Researcher: The target is the urease accessory protein UreE from Acidobacteriota, or possibly one domain of it. Its sequence is: MPETARGYVHDTITLGWEERIKARGRRRTDGGVEFGTTLPRGTVLQDGDCFVFDEHRLRVAVVARREPVFVIKPATPAEWGLFAYQIGNSHQPLMFTEHEIVCPAVPGLEPVLSYHRIPYAPGLRAFTPVAQGPGHEHRL

The starting design, a 79-residue minibinder, is: VKTKKKKTLTLKELSEKGAVFLFPDKDSEKLYLGVPESKKNGVLSFKDERVLLSKKSFEKLDDDTDDDVEFEVIIEEEQ

Predicted complex (target, then binder):
């Protein structure tokens, strides 16, 4: 990882999860540099990913924005399966940690959780949804 | 000897290259098309490209831009 390139300007680009899963678009770095991507579809920008432009001596690191989320802690293997199924069946995004199902606090998410009586708590996290199928890549 | 040719590429073709556009200073009218050279430990490195994109073409790029949208680029070719 070329974290320090001699003579380089170190910049960052702070992105929310919806921006990081969209491989295309115009962006602006935190330092004000115009920046655009046309990466292959399915490319997901991860926290700590870095674009290095040698001739321009510029390094731009991706910073995943911490965003409002709902945190769910299933108590049993059955709850893990049921809650994930119910959320996915409603076409809502989620990710997993060792102990949690995490969903972004977007419109439509909380009604699904309430309808299915899934217990949840608010949180603030960097969120990256699990991939939905074989055509989705989550590497950079 | 390098030559410059104007060429039209669709957004699909640019995406197949894995292009990243950089506006290196505020007075530049040109953007550099970076193509990923490698990924190592979450780092994606780009070299300067033989392909330049005008600022006007850059303004067509959006999160929802169709694959078929065309971009005029300038390509440098080795002799």
């Amino acid at each position: 990882m070329p974290e320090t390139a001699r003579g380089y300007v170190h910049d960052t680009i702070t992105l929310g999860w919806e921006e990081r899963i969209k491989a295309r678009g115009r962006r602006r770095t935190d330092g004000g540099v115009e920046f655009g991507t046309t990466l292959p579809r399915g490319t997901v920008l991860q926290d700590g990913d870095c674009f290095v432009f040698d001739e321009h001596r510029l390094r731009v690191a991706v910073v995943a924005r911490r965003e409002p989320v709902f945190v769910i802690k299933p108590a049993t293997p059955a709850e893990w399966g049921l809650f994930a199924y119910q959320i996915g069946n409603s076409h809502q995004p989620l990710m997993f940690t060792e102990h949690e199902i995490v969903c972004p606090a977007v419109p439509g998410l909380e009604p699904v959780l309430s309808y299915h009586r899934i217990p949840y708590a608010p949180g603030l996290r960097a969120f990256t949804p699990v991939a939905q199928g074989p055509g989705h890549e989550h590497r950079l | 000897v390098k030559t410059k040719k104007k060429k039209t590429l669709t957004l699909k073709e640019l995406s197949e290259k894995g292009a990243v556009f950089l506006f290196p200073d505020k007075d530049s009218e040109k953007l550099y098309l970076g193509v990923p050279e490698s990924k190592k430990n979450g780092v994606l490195s780009f070299k300067d490209e033989r392909v330049l994109l005008s600022k006007k073409s850059f303004e067509k790029l959006d999160d929802d831009t169709d694959d078929d949208v065309e971009f005029e680029v300038i390509i440098e070719e080795e002799q």

How does it sit?

Modeller: Its second strand pairs with the target's strand from E34 to T38, and a binder loop pairs with target C50 and V52. Binder V20 and L22 cover a hydrophobic patch around target F51 and F53, while binder D63 and D67 reach target arginines. All structures and binding effects here are computed and would need experimental confirmation.

Researcher: What happens with L14->N in the binder's first helix and D63->L in a loop?

Modeller: The modelled interface deteriorates, and the mutant cannot be placed reliably. In the starting design, L14 rests against target T38 and D63 forms a salt bridge with target R27. Losing either the nonpolar contact or the charge could matter. The starting design remains the current lead.

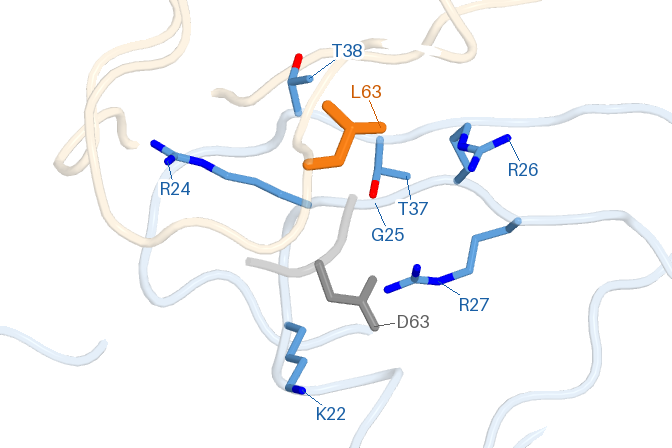
Binder D63->L overlaid near target K22 and R27, with the old side chain gray, the new one orange and target residues blue. Here and below, any dashes link polar atoms that lie close in one sampled model; only those that persist from model to model count as bonds in the text.

Researcher: And V35->K with P36->F, in the third strand?

Modeller: The modelled interface improves greatly, making this the current lead. Neither old residue had a consistent target contact. The binder now repositions: K35 pairs its backbone with target V52 and forms a salt bridge with target D54, while F36 nestles among target L39, L45, D49 and F51. Binder E37 takes over from the loop in pairing with target C50, and attracts target R59. Proline lacks a backbone NH, so its removal may favor strand pairing, though the two substitutions cannot be separated.

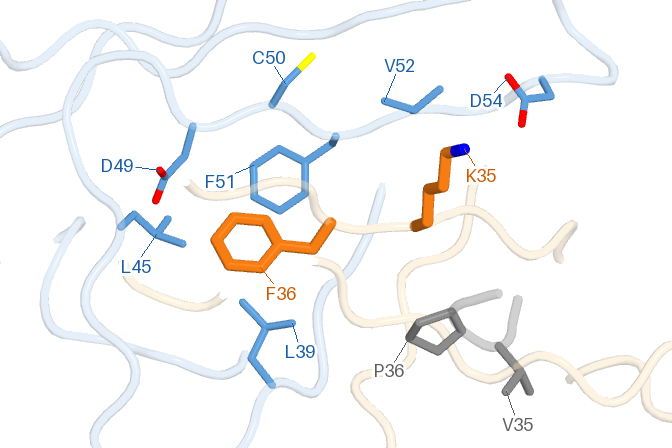
Binder V35->K and P36->F overlaid beside target L39, L45, F51, V52 and D54.

Researcher: What about F21->L in the second strand with E37->M?

Modeller: This time the modelled interface deteriorates, so neither is kept. Both positions retain their backbone bonds, to target G36 and C50 respectively, but methionine cannot form the salt bridge with target R59. That loss or the missing aromatic ring might be responsible.

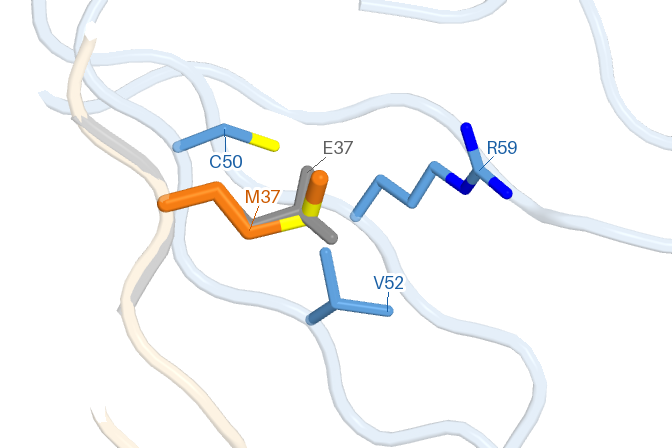
Binder E37->M beside target C50, V52 and R59.

Researcher: Suppose F21->L comes with L11->M, in the first helix.

Modeller: Again the modelled interface deteriorates, and the current lead stands. M11 touches target R24 and T38 as leucine did, but the binder moves, losing the backbone bonds from its F23 to target E34 and its K35 to target V52. With F21->L common to both mutants, I suspect the ring helps seat the strand.

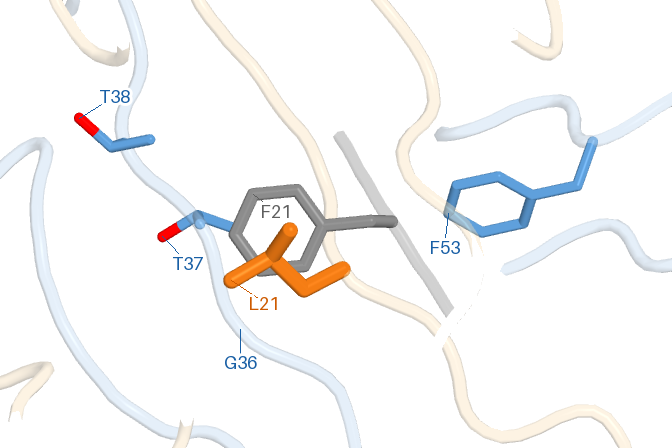
Binder F21->L near target G36, T37, T38 and F53.

Researcher: How does L14->S with K35->A fare?

Modeller: The modelled interface deteriorates sharply, and both are dropped. Serine loses leucine's faint contact with target T38. Alanine gives up the pairing with target V52 and the salt bridge to target D54, and binder F36 slips off target L39 and L45. The lysine probably helps anchor this strand, although the serine may contribute to the decline.

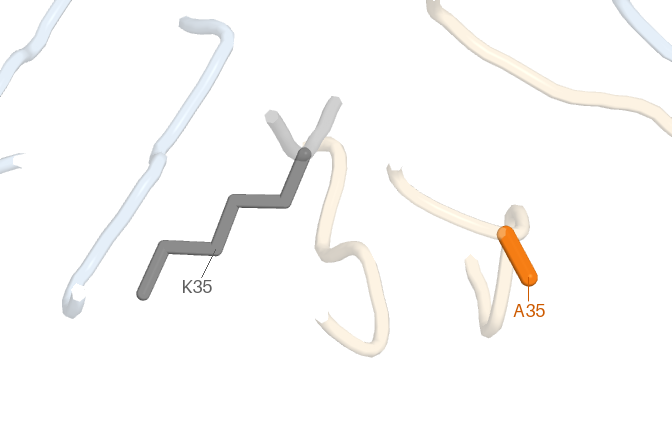
Binder K35->A, with the earlier binder overlaid on the mutant's pose.

Researcher: What do V20->A and L33->S do, in the second and third strands?

Modeller: They improve the modelled interface and join the current lead. Alanine still meets target F51 and F53, and position 33 still only grazes target F53. Binder S15 now reaches target L39 and P40, and binder G18 gains a hydrogen bond to target T38 as binder A19 loses one. Smaller side chains may let the surfaces settle together.

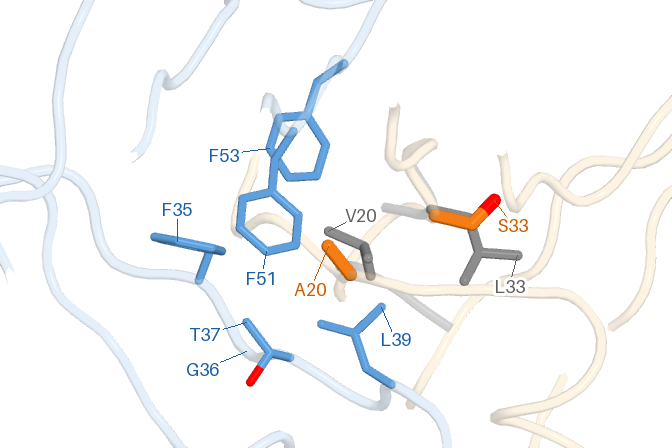
Binder V20->A and L33->S near target F35, L39, F51 and F53.

Researcher: And K30->F with Y32->T, both in the third strand?

Modeller: The modelled interface improves, so both go into the current lead. Tyrosine lay against target H56, whereas threonine hydrogen-bonds to it and touches target E55. A short hydroxyl side chain plausibly suits this polar edge. Position 30 has no persistent target contact either way, though an indirect effect is possible.

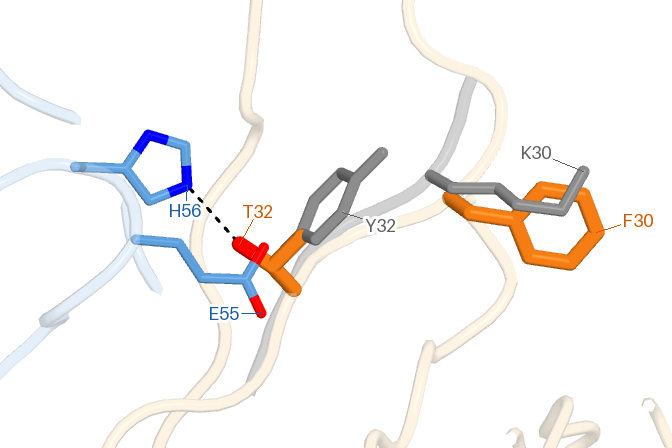
Binder Y32->T and K30->F, with target E55 and H56.

Researcher: What comes of L22->E in the second strand and S38->K in a loop?

Modeller: The pair makes the modelled interface deteriorate and is discarded. Glutamate keeps leucine's neighbors, target V33, F35, F53 and H56, and hydrogen-bonds to the histidine, while binder T32 loses its own bond there. K38 swaps a hydrogen bond with target D49 for a salt bridge. A charge in that largely hydrophobic pocket may cost more than the new bonds repay.

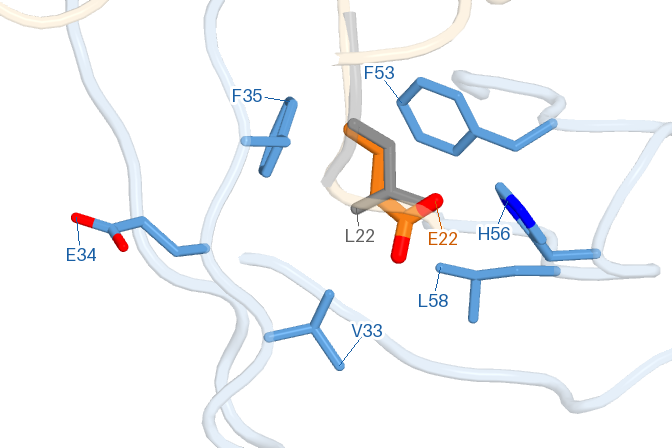
Binder L22->E among target V33, F35, F53 and H56.

Researcher: How about L14->M with G18->S, in the loop after the first helix?

Modeller: The modelled interface is essentially unchanged, so the current lead stays. Methionine preserves the nonpolar contact with target T38, and serine keeps glycine's backbone hydrogen bond to the same residue.

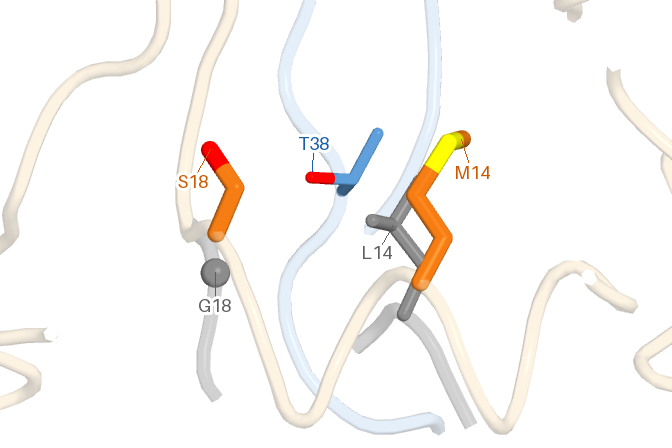
Binder G18->S and L14->M beside target T38.

Researcher: And the loop substitutions K40->F and N41->K?

Modeller: They leave the modelled interface about level and are not adopted. Position 40 still touches target Q46, and position 41 target T43. These peripheral contacts seem to accept very different chemistry.

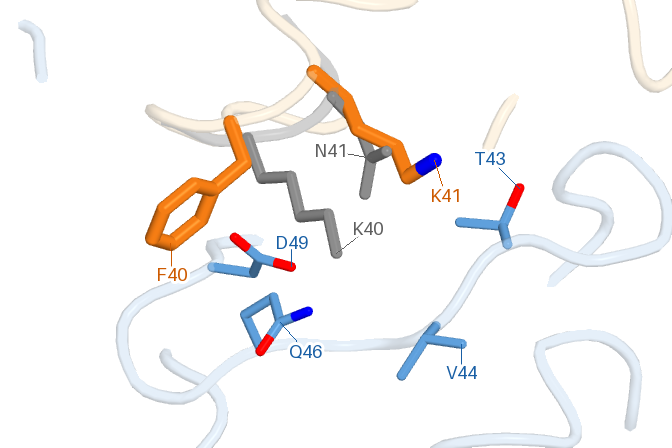
Binder K40->F and N41->K near target T43 and Q46.

Researcher: What about F23->K and K39->N, both in loops?

Modeller: There is no appreciable change in the modelled interface, and neither is kept. Phenylalanine only brushed target E34 and H56, while lysine gains backbone pairing and a salt bridge with that glutamate. Position 39 still skims target D49. Binder L22 loses touch with target F35, perhaps offsetting the gain.

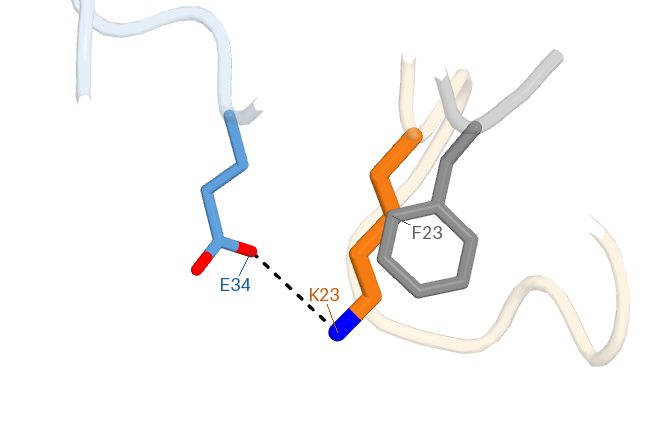
Binder F23->K beside target E34.

Researcher: What does F21->Y with K40->W give?

Modeller: The modelled interface holds steady, as does the current lead. Tyrosine keeps the pairing with target G36 and adds a hydrogen bond to target T38, while tryptophan takes lysine's place against target Q46. This fits a preference for an aromatic ring at binder position 21.

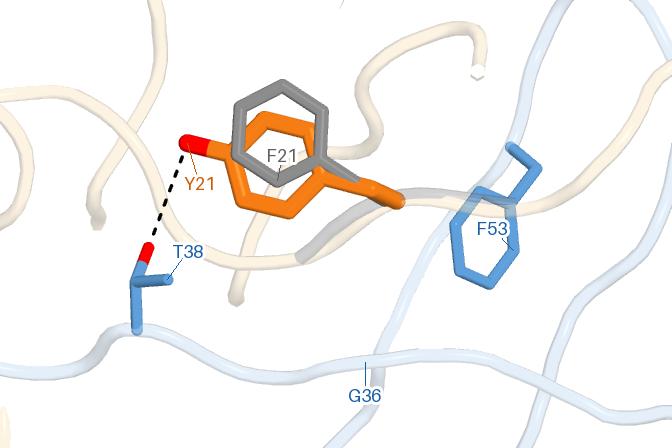
Binder F21->Y near target G36, T38 and F53.

Researcher: And A19->S in the second strand with E37->Y?

Modeller: The modelled interface comes out much the same, so these are left out. Serine keeps alanine's pairing with target T38. Tyrosine still pairs with target C50, but trades the salt bridge to target R59 for contact with target M1 and P2. That bridge therefore looks replaceable.

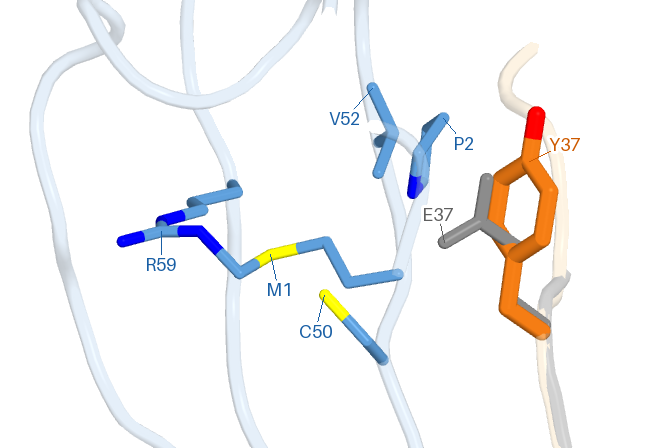
Binder E37->Y with target M1, P2, C50, V52 and R59.

Researcher: What happens with G18->V and, in the second helix, F58->G?

Modeller: The modelled interface deteriorates severely, with no dependable placement for the binder, so both are rejected. In the current lead, F58 covers target R26, E34, F35 and G36. Glycine removes that cover and tends to destabilize helices. Branched valine may also strain the loop that bonds to target T38, where serine was tolerated.

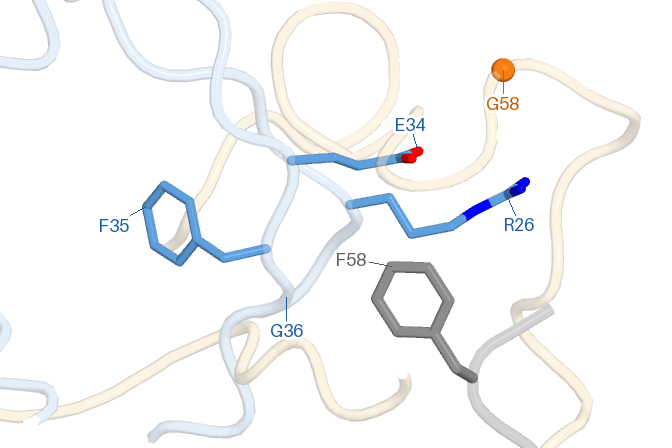
Binder F58->G overlaid near target R26, E34, F35 and G36.

Researcher: How does L22->S fare with E59->Q, in the second helix?

Modeller: The modelled interface neither improves nor deteriorates noticeably, and the current lead stays. Serine lets go of target V33 and H56 but stays against target F35 and F53, and hydrogen-bonds to the backbone of target E34. Q59 gains a backbone bond to target R26, which glutamate hardly reached. So this pocket apparently accepts a small, neutral polar residue.

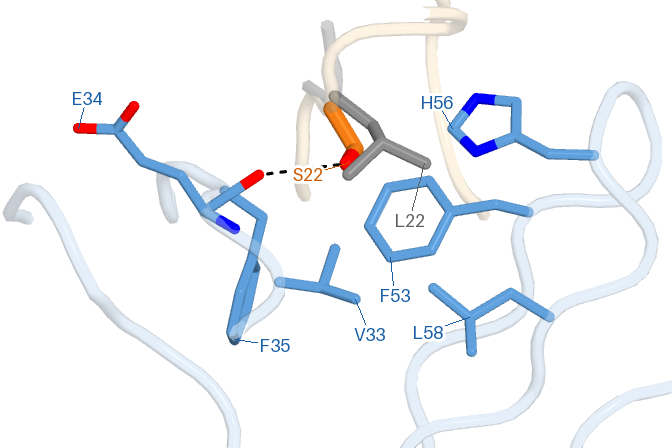
Binder L22->S near target E34, F35 and F53.

Researcher: And L22->W with T32->Y?

Modeller: Together they make the modelled interface deteriorate, so neither is carried forward. Tryptophan adds target L58 to leucine's contacts, while restoring tyrosine removes the hydrogen bond to target H56. The lost bond could explain it, as could crowding from two large rings beside that histidine.

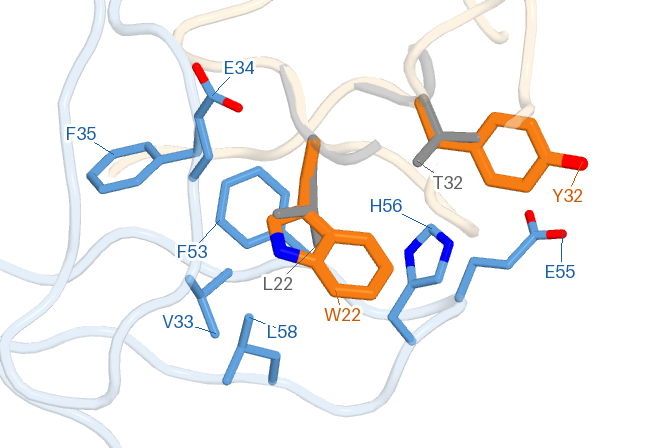
Binder L22->W and T32->Y around target F53, H56 and L58.

Researcher: What about the loop substitutions L44->E and L61->M?

Modeller: The modelled interface deteriorates, leaving the current lead in place. L44 had only a glancing contact with target L39 and P40, and glutamate has none that lasts. Methionine still touches target T38 but loses leucine's contact with target G25 and G36 and its backbone bond to target R26. Leucine's branched shape may fit better over those glycines, though the added charge could also matter.

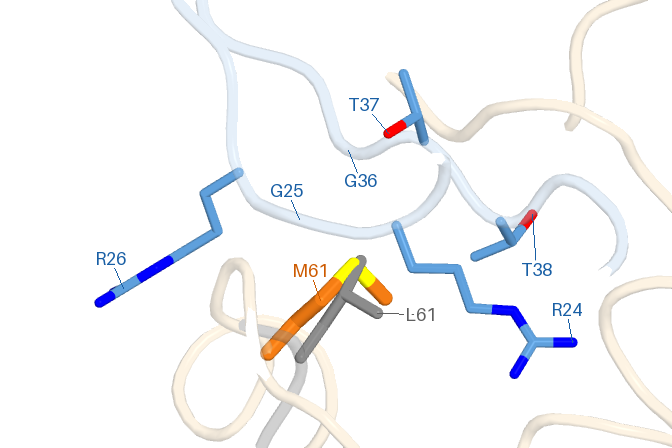
Binder L61->M near target G25, R26, G36 and T38.

Researcher: Which design comes out best overall?

Modeller: The one carrying V20->A, K30->F, Y32->T, L33->S, V35->K and P36->F. Its predicted interface is confident and far better than the starting one. Its sequence is: VKTKKKKTLTLKELSEKGAAFLFPDKDSEFLTSGKFESKKNGVLSFKDERVLLSKKSFEKLDDDTDDDVEFEVIIEEEQ

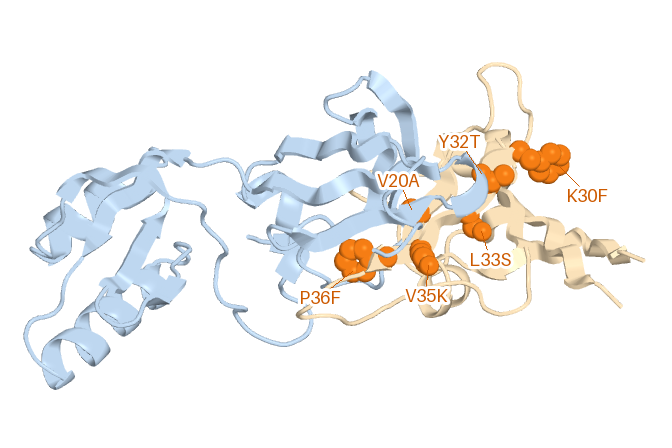
The final complex, with the target pale blue, the binder pale orange and the side chains that differ from the start as orange spheres.

Researcher: So what does this target want from a binder?

Modeller: Since substitutions came in pairs, individual preferences are inferences. The predictions favor backbone pairing along two target strands: binder positions 19 and 21 with target T38 and G36, and binder positions 35 and 37 with target V52 and C50.

On the binder, they favor lysine at 35 facing target D54, phenylalanine at 36 against target L39, L45 and F51, and an aromatic ring at 21. Small residues suit 18, 20 and 33, leucine or serine suits 22, and threonine at 32 suits target H56. Binder F58, L61 and a nonpolar residue at 14 cover the area around target G36 and T38, while binder D63, D66 and D67 complement target K22, R24, R27 and R41. Binder positions 40 and 41 look permissive.

The predictions argue against proline at binder position 36, glutamate or tryptophan at 22 and small polar residues at 14, and most strongly against the mutants that strip the side chain from binder K35 or F58.